# Fitting a nanobody to proteasome assembly chaperone 3

How can a binder satisfy exposed backbone, oily side chains and charged groups all on one small surface? That is the problem on proteasome assembly chaperone 3 from Aphidomorpha, at a site where a strand runs beside a helix. The structures and binding effects described here all come from computational prediction, with none measured.

Target sequence: MKFKTVAALLDGVHTDFVASVFEDTTFIAVTQNSKLGTLYLVKPESCTLEEQGYDIKVLFGREDDNQTSSIVSLMRALNVNSKTIISLMIENTNFRTLRAVQQVLSTLI

Starting nanobody (VHH): QLQLVESGGGLVQAGGSMRLSCAASRNTDNLLRGWHRQAPGKQRELVAKINPIVTIYADSVKGRFTISRDNTKNTVYLQMNSLKVEDTAVYYCAADDQSLGESYWGQGTQVTVSS

Here is the predicted structure of the unmutated complex.
């Protein structure tokens, strides 16, 4: 098991990234203030018609609907089809920022 | 059909500075551009990458190297300051098209830092 880490500027905002692929599980942590937020467990749903769906559960912390929507969008953009544990501590979760997060994560996983 | 032309490199004393350039044969505004490096006997490692919304640095070069781009010339620059002997490597210019999952590489340029 190996963890990959990078630091990046997302439109000038310092952001730290940690990622690891372990067996059938992917771990992702993204933070802009050195704090780890709510941990979500994300599992791909059974095959359906048009698009990949995801089941999201809280492992630790408080659930936030905006955060879970952002995580689903991110998982779909990364085309991650394995069980994922993810924390996403980003001040702005708008489309531009999530695209930047996706682009950095693509260099790690 | 994307060609990357590297320039710069050579020999420099420790503590010195050097600038690498990488010109692309066509517009690459949305591609993730930058450098990797490979020292003898080591794995190739990321140095720095940039596109309009992200800038990435390896921890080993943060604060010493600066990556920038000039869109009018389709060129990316790596300014390397406070060079150390450990920075000695072949530096490979790279461009990543994340929508296609493809990467393009230059031929590499030798950077040698003498003590």
């Amino acid at each position: 098991m190996k963890f990959k880490t990078v630091a990046a500027l997302l439109d000038g905002v310092h952001t730290d990234f940690v990622a690891s692929v372990f067996e059938d599980t992917t771990f992702i942590a993204v933070t802009q203030n050195s704090k780890l937020g709510t941990l979500y467990l994300v599992k791909p749903e059974s095959c359906t018609l048009e698009e990949q769906g995801y089941d999201i559960k809280v492992l630790f912390g408080r659930e936030d609907d905006n955060q879970t929507s952002s995580i689903v969008s991110l998982m779909r953009a990364l085309n991650v089809n394995s069980k994922t544990i993810i924390s996403l501590m980003i001040e702005n979760t708008n489309f531009r920022t999530l695209r930047a997060v996706q682009q950095v994560l693509s260099t790690l996983i | 059909q994307l060609q990357l032309v590297e320039s710069g490199g050579g020999l420099v004393q420790a503590g010195g500075s050097m600038r690498l350039s990488c010109a692309a044969s066509r517009n690459t505004d949305n591609l993730l551009r930058g450098w990797h490096r490979q020292a003898p006997g080591k794995q190739r490692e990321l140095v720095a990458k940039i596109n309009p919304i992200v800038t990435i640095y390896a921890d080993s070069v943060k604060g010493r190297f600066t990556i920038s781009r000039d869109n009018t010339k389709n060129t990316v620059y790596l300014q390397m300051n406070s060079l150390k002997v450990e920075d000695t490597a072949v530096y490979y210019c790279a461009a990543d098209d994340q929508s296609l999952g493809e990467s393009y590489w230059g031929q590499g340029t030798q950077v040698t830092v003498s003590s």

Numbering is sequential along each chain, without an antibody scheme. Target residues are always identified as such; all others are the binder's. At the start, I53 and T55 in the CDR2 loop form backbone hydrogen bonds with target D11 and L9, V54 and I56 cover nonpolar surface between strand and helix, and N51 hydrogen-bonds to target Q103. Each variant is built on, and compared with, the incumbent: the best design so far.

## 1. What does L32I/I56Y do?

Predicted binding is far weaker. In the incumbent, L32 in CDR1 grazes target T107, while I56 rests against target V6 and V104. The variant yields no reliable pose. Tyrosine may be too bulky for that space, but either swap could be responsible.

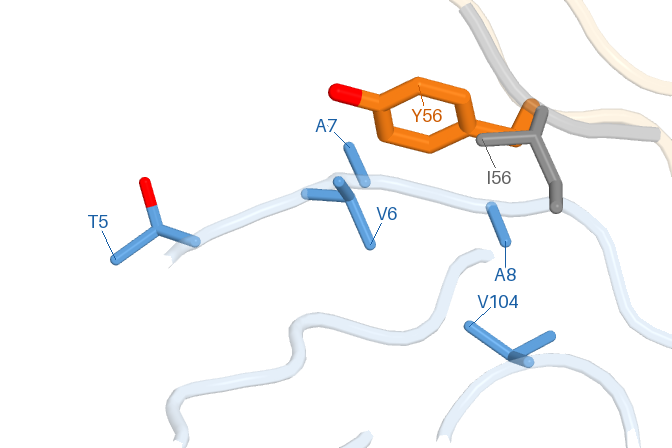
I56Y overlaid on the earlier pose, with the old side chain gray, the new one orange and target residues, including V6, A8 and V104, blue. In every panel, a dashed line is a polar contact in that particular model; the text goes by what most predictions agree on, which may be fewer bonds.

## 2. How does I56L/Q98S fare?

Predicted affinity increases greatly, and this variant becomes the incumbent. L56 lies against target V6 and A8, where isoleucine met target V6 and V104. In CDR3, Q98 leaned on target Q103 and bonded to its backbone; the shorter S98 hydrogen-bonds to target Q102 instead. Elsewhere, L32 gains contact with target Q103, and I53 with target L10. Leucine, branching farther from the backbone, may fit the strand better, and serine may relieve crowding at the helix, but their contributions cannot be separated.

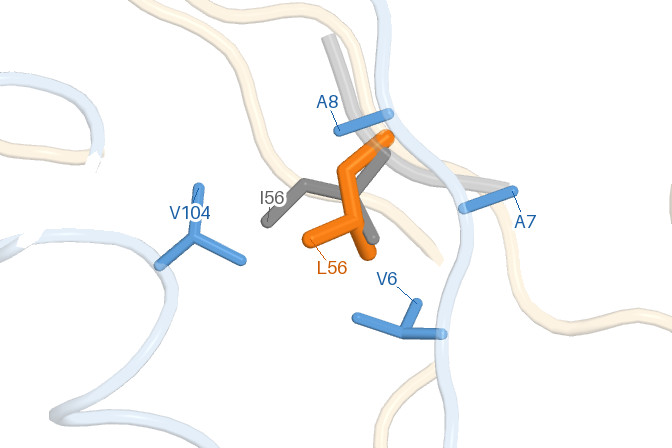
I56L beside target V6, A7, A8 and V104.

## 3. What follows from I53S/G101R?

The pair is predicted to be advantageous and is carried forward. I53 pressed against target L10, D11, R96 and A100. S53 keeps the backbone bond to target D11 and adds hydrogen bonds to target D11 and R96, so a small hydroxyl plausibly suits these charged neighbours better than hydrocarbon. In CDR3, G101 had no lasting contact and R101 only brushes target L78, though it may still contribute.

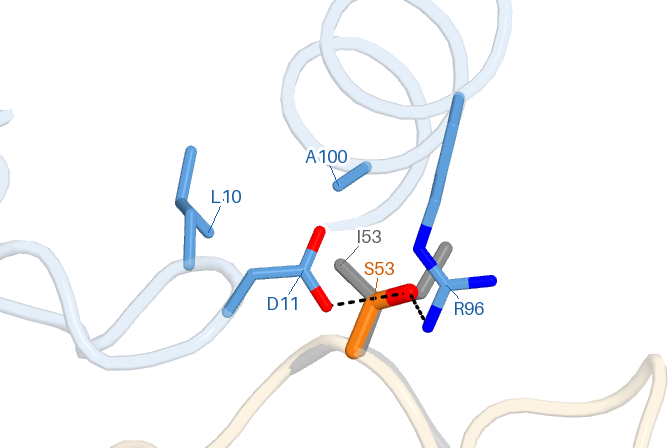
I53S among target L10, D11, R96 and A100.

## 4. What happens with T55I/R101M?

Predicted affinity decreases sharply. T55 supplied a backbone bond to target L9, and R101 lay lightly against target L78; the variant cannot be placed with confidence. Both swaps exchange a polar group for a nonpolar one, but the contacts do not explain the loss.

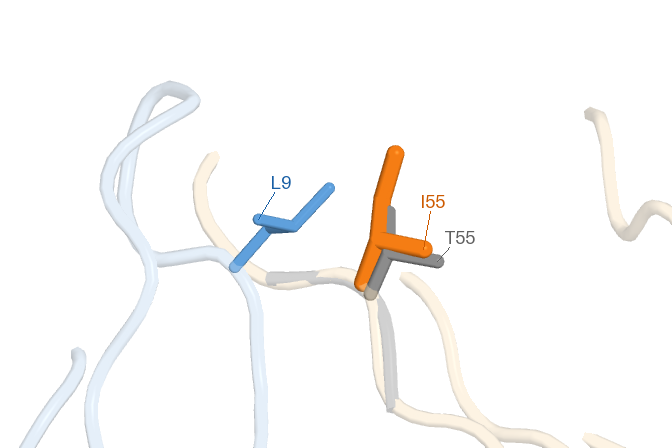
T55I next to target L9.

## 5. Does N30I/T55L help or hurt?

This combination is predicted to be severely damaging. Beforehand, the backbone of N30 in CDR1 bonds to target R99, and that of T55 to target L9. Afterwards there is no dependable pose. Backbone bonds can in principle survive a swap, so altered loop shape is one possible cause, with neither swap singled out.

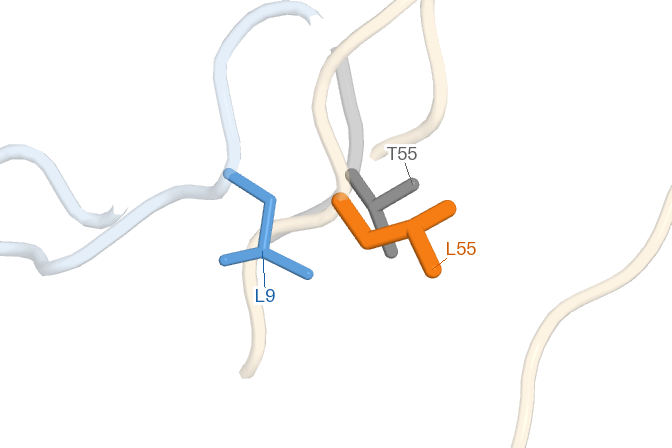
T55L overlaid on the earlier pose, beside target L9.

## 6. What is the effect of Y57D/S99T?

The swaps are predicted to be tolerated, with binding about unchanged, and the incumbent stays. Position 57 in CDR2 skims target V6 and A7 as either tyrosine or aspartate. Position 99 in CDR3 likewise skims target R99 before and after. Such marginal contacts probably leave room for varied chemistry.

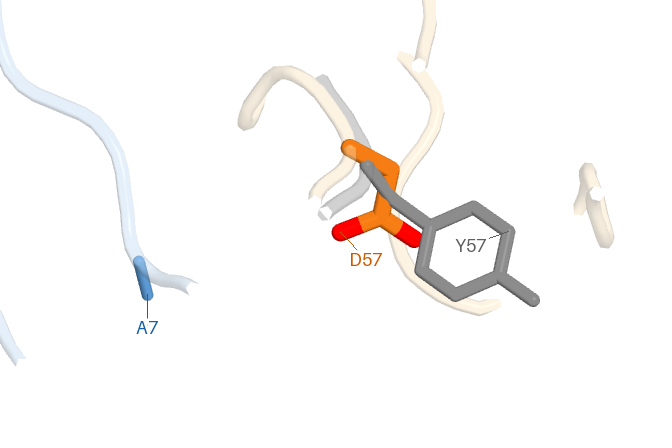
Y57D near target A7.

## 7. How does Y57Q/S98K compare?

Predicted binding is much weaker. Q57 keeps tyrosine's faint contact with target V6 and A7. The incumbent's S98 now sits lightly against target Q102, Q103 and S106, of which K98 grazes only the last. L32 also loses its packing with target Q103, L56 its packing with target V6, and S53 its side-chain bond to target D11. Since position 57 has accepted aspartate, the long, charged lysine is the likelier cause.

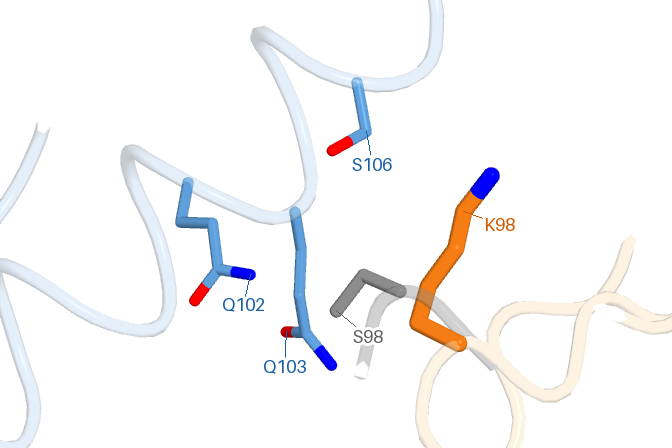
S98K facing target Q102, Q103 and S106.

## 8. What comes of L56I/S98L?

There is a large decrease in predicted affinity. The incumbent's L56 spans target V6, A8 and V104, whereas I56 misses target A8. L98 settles on target Q103, which serine only grazed, and L32 loses that partner. S53 also loses its side-chain bond to target D11. New contacts, T55 against target L9 and a backbone bond from Y57 to target A7, do not compensate. One or both swaps seem to shift how the binder sits.

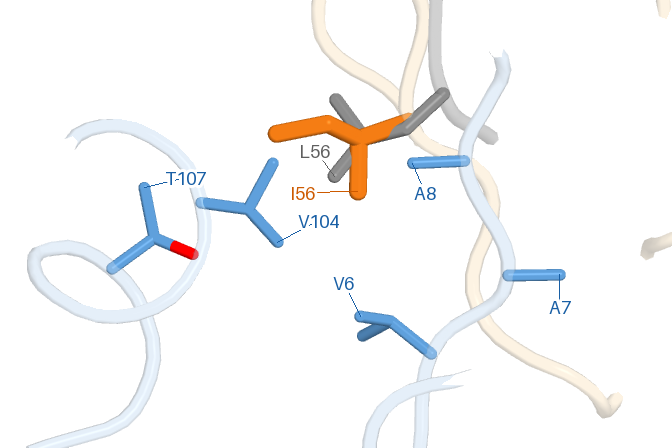
L56I with target V6, A8, V104 and T107.

## 9. What does P52K/T55Y change?

These CDR2 swaps are predicted to be highly damaging. Lysine, like proline, scarcely reaches target D11 and R96, and Y55 retains the backbone bond to target L9, so the contacts offer no clear explanation. Repulsion between K52 and target R96 is possible, as is a poor fit for the aromatic ring.

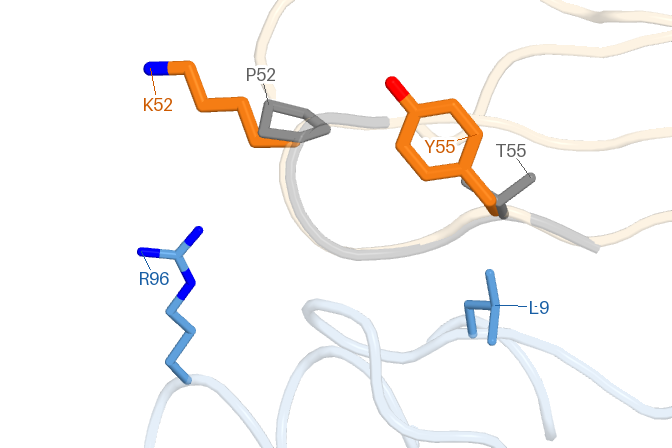
T55Y and P52K with target L9 and R96.

## 10. How does N30Q/L56Y turn out?

Predicted binding is far weaker. N30 made a backbone bond to target R99, and L56 nestled against target V6, A8 and V104; no convincing pose emerges for their replacements. This echoes variant 1 and suggests that tyrosine overfills position 56, although N30Q may share the blame.

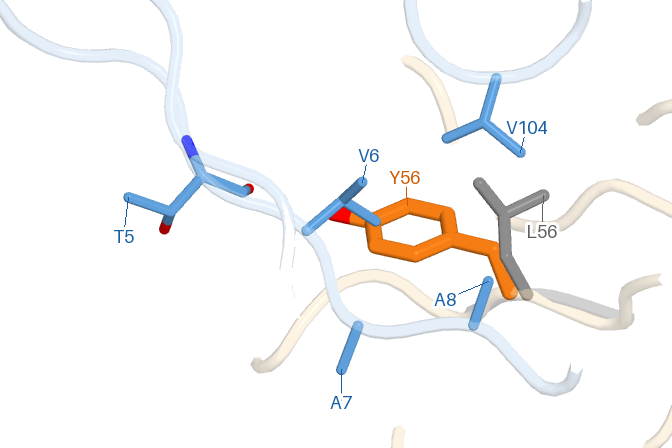
L56Y overlaid on the earlier pose, near target V6, A8 and V104.

## 11. What happens with P52D/T55L?

Predicted affinity increases, making this the new incumbent. Where proline hardly met the target, D52 forms a salt bridge and a backbone hydrogen bond with target R96. L55 preserves the backbone bond to target L9 and now also packs against that residue. S53 gives up its side-chain bond to target D11.

Pairing opposite charges fits the poor result with lysine at position 52, and leucine against leucine buries nonpolar surface. Yet T55L also appears in the damaging variant 5, so its value may depend on the accompanying swap.

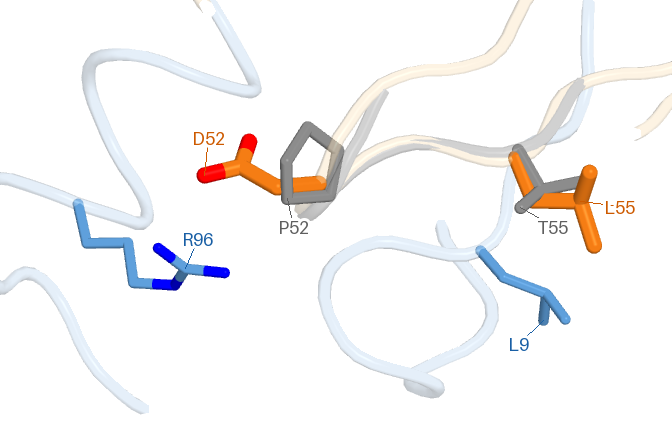
T55L and P52D with target L9 and R96.

## 12. Does S53L/S98L help or hurt?

The pair is predicted to be strongly damaging. L53 keeps serine's backbone bond to target D11 and presses against target D11, R96 and A100. L98 turns light contact with target Q102 and Q103 into close packing. Meanwhile, V54 loses its hold on target L10. The added bulk may prop the binder out of its preferred position: extra contact need not mean a better fit.

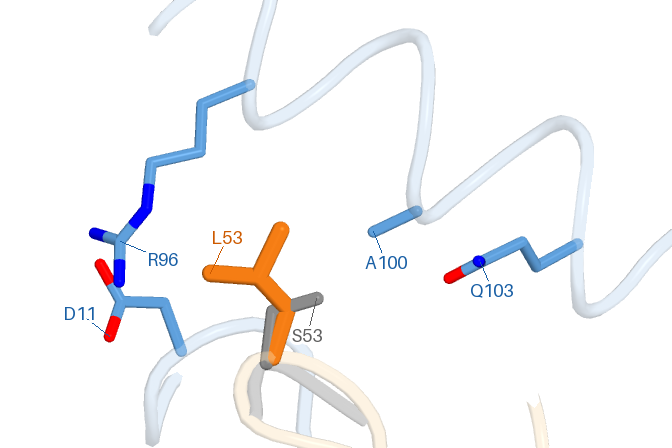
S53L among target D11, R96, A100 and Q103.

## 13. What does N51Q/L55M do?

Predicted affinity decreases steeply. In the incumbent, N51 hydrogen-bonds to target Q103, and L55 both bonds to and rests on target L9. The variant has no trustworthy pose. Glutamine's longer reach may misplace the amide, or flexible methionine may fit less well than leucine.

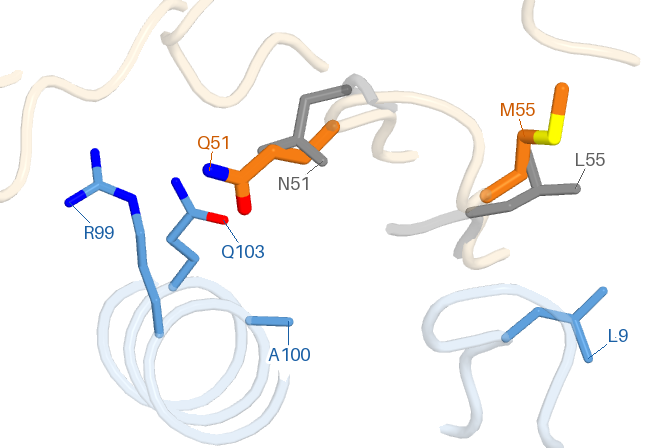
L55M and N51Q overlaid on the earlier pose, with target L9, R99, A100 and Q103.

## 14. How does V54M/L56I fare?

Predicted binding is much weaker. M54 retains valine's contacts with target L10, A100 and V104 and extends to target A8, F17 and V101. I56 keeps leucine's partners. N30, L32 and N51 gain contacts with target Q103, V104 and A100, respectively. However, L55 stops packing against target L9, and R101 loses the grip it has in the incumbent: a hydrogen bond to the backbone of target A77 and contact with target N79. Methionine's deeper reach may shift the binder, but L56I, also present in variant 8, remains suspect.

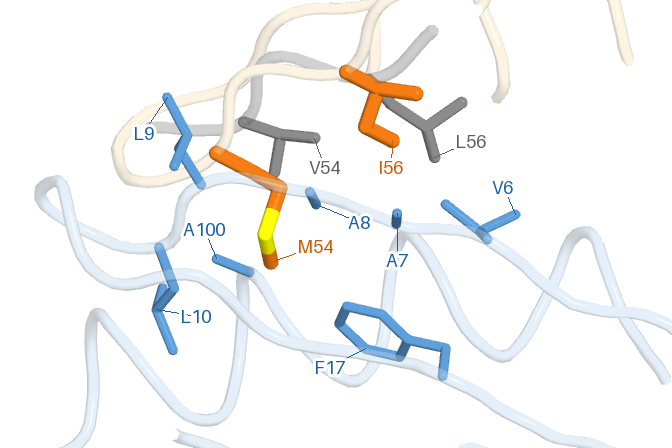
V54M and L56I with target V6, A8, L10, F17 and A100.

## 15. What is the effect of N51R/L56Y?

This variant is predicted to be severely damaging. It replaces both the amide that bonds to target Q103 and the leucine covering target V6, A8 and V104, and no reliable pose results. Both new side chains are larger, making crowding a reasonable guess.

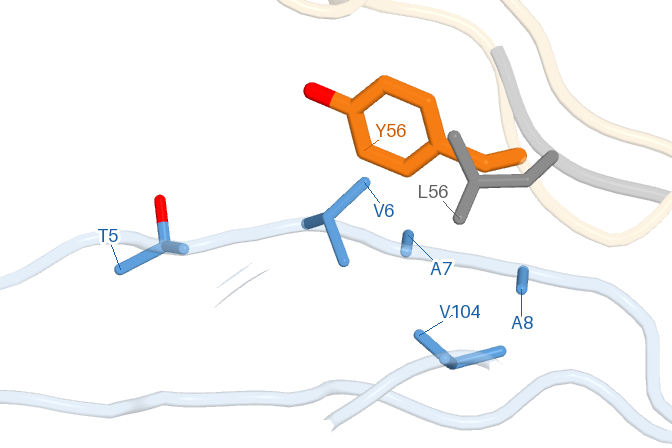
L56Y overlaid on the earlier pose, beside target V6, A8 and V104.

## 16. What comes of V54Y/L56Y?

Predicted affinity decreases greatly. V54 lay against target L10, A100 and V104, and L56 against target V6, A8 and V104. With tyrosines there, the binder's placement is uncertain. This nonpolar patch probably lacks room for rigid rings tipped with hydroxyl groups.

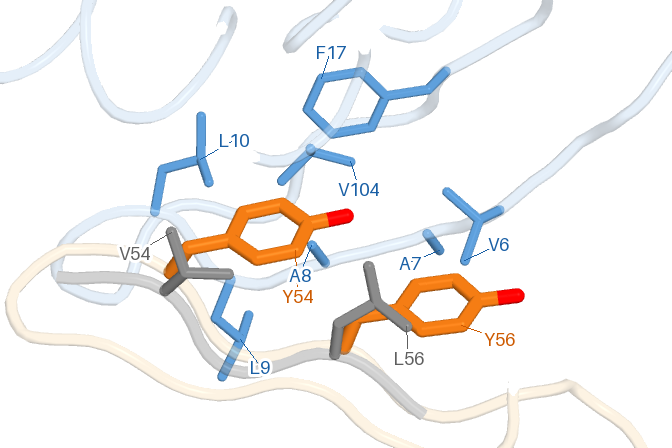
V54Y and L56Y overlaid on the earlier pose, with target V6, A8, L10, F17 and V104.

## 17. How does S53R/R101K compare?

Predicted binding is weaker, and the incumbent stays. R53 retains the backbone bond to target D11 and lies against target D11, R96 and A100, but brings its positive charge close to that of target R96. K101 merely brushes target L78 and N79, losing arginine's bond to target A77 and close contact with target N79. Repulsion, the lost contacts or both could account for the decline.

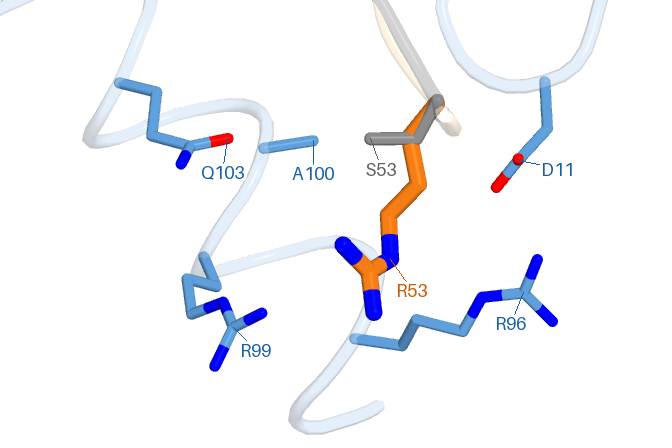
S53R among target D11, R96, R99, A100 and Q103.

## What does this target want from a binder?

The best design is variant 11, carrying P52D/I53S/T55L/I56L/Q98S/G101R. Its predicted binding is far stronger than the starting nanobody's, and its interface is modelled with confidence.

Final sequence: QLQLVESGGGLVQAGGSMRLSCAASRNTDNLLRGWHRQAPGKQRELVAKINDSVLLYADSVKGRFTISRDNTKNTVYLQMNSLKVEDTAVYYCAADDSSLRESYWGQGTQVTVSS

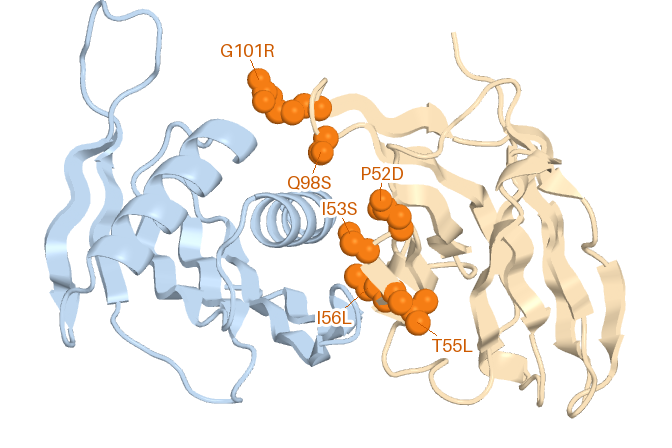
The final complex, with the target pale blue, the binder pale orange and side chains that differ from the start as orange spheres.

The predictions favor an interface carried by CDR2, with the backbones of positions 53 and 55 bonded to target D11 and L9. They favor moderately sized aliphatic side chains along this stretch: V54 against target L10, A100 and V104, L55 on target L9, and L56 across target V6, A8 and V104.

Around that core, they favor the short amide N51 for target Q103, acidic D52 opposite target R96, and small serines at 53 and 98. L32 adds packing against target Q103, and R101 reaches target A77 and N79. Positions 57 and 99 appear more permissive.

The predictions argue against tyrosine at 54 to 56, longer side chains at 51 and 54, positive charge near target R96, and bulk at 53 or 98. Because every variant pairs its swaps, each preference for a single position remains an inference.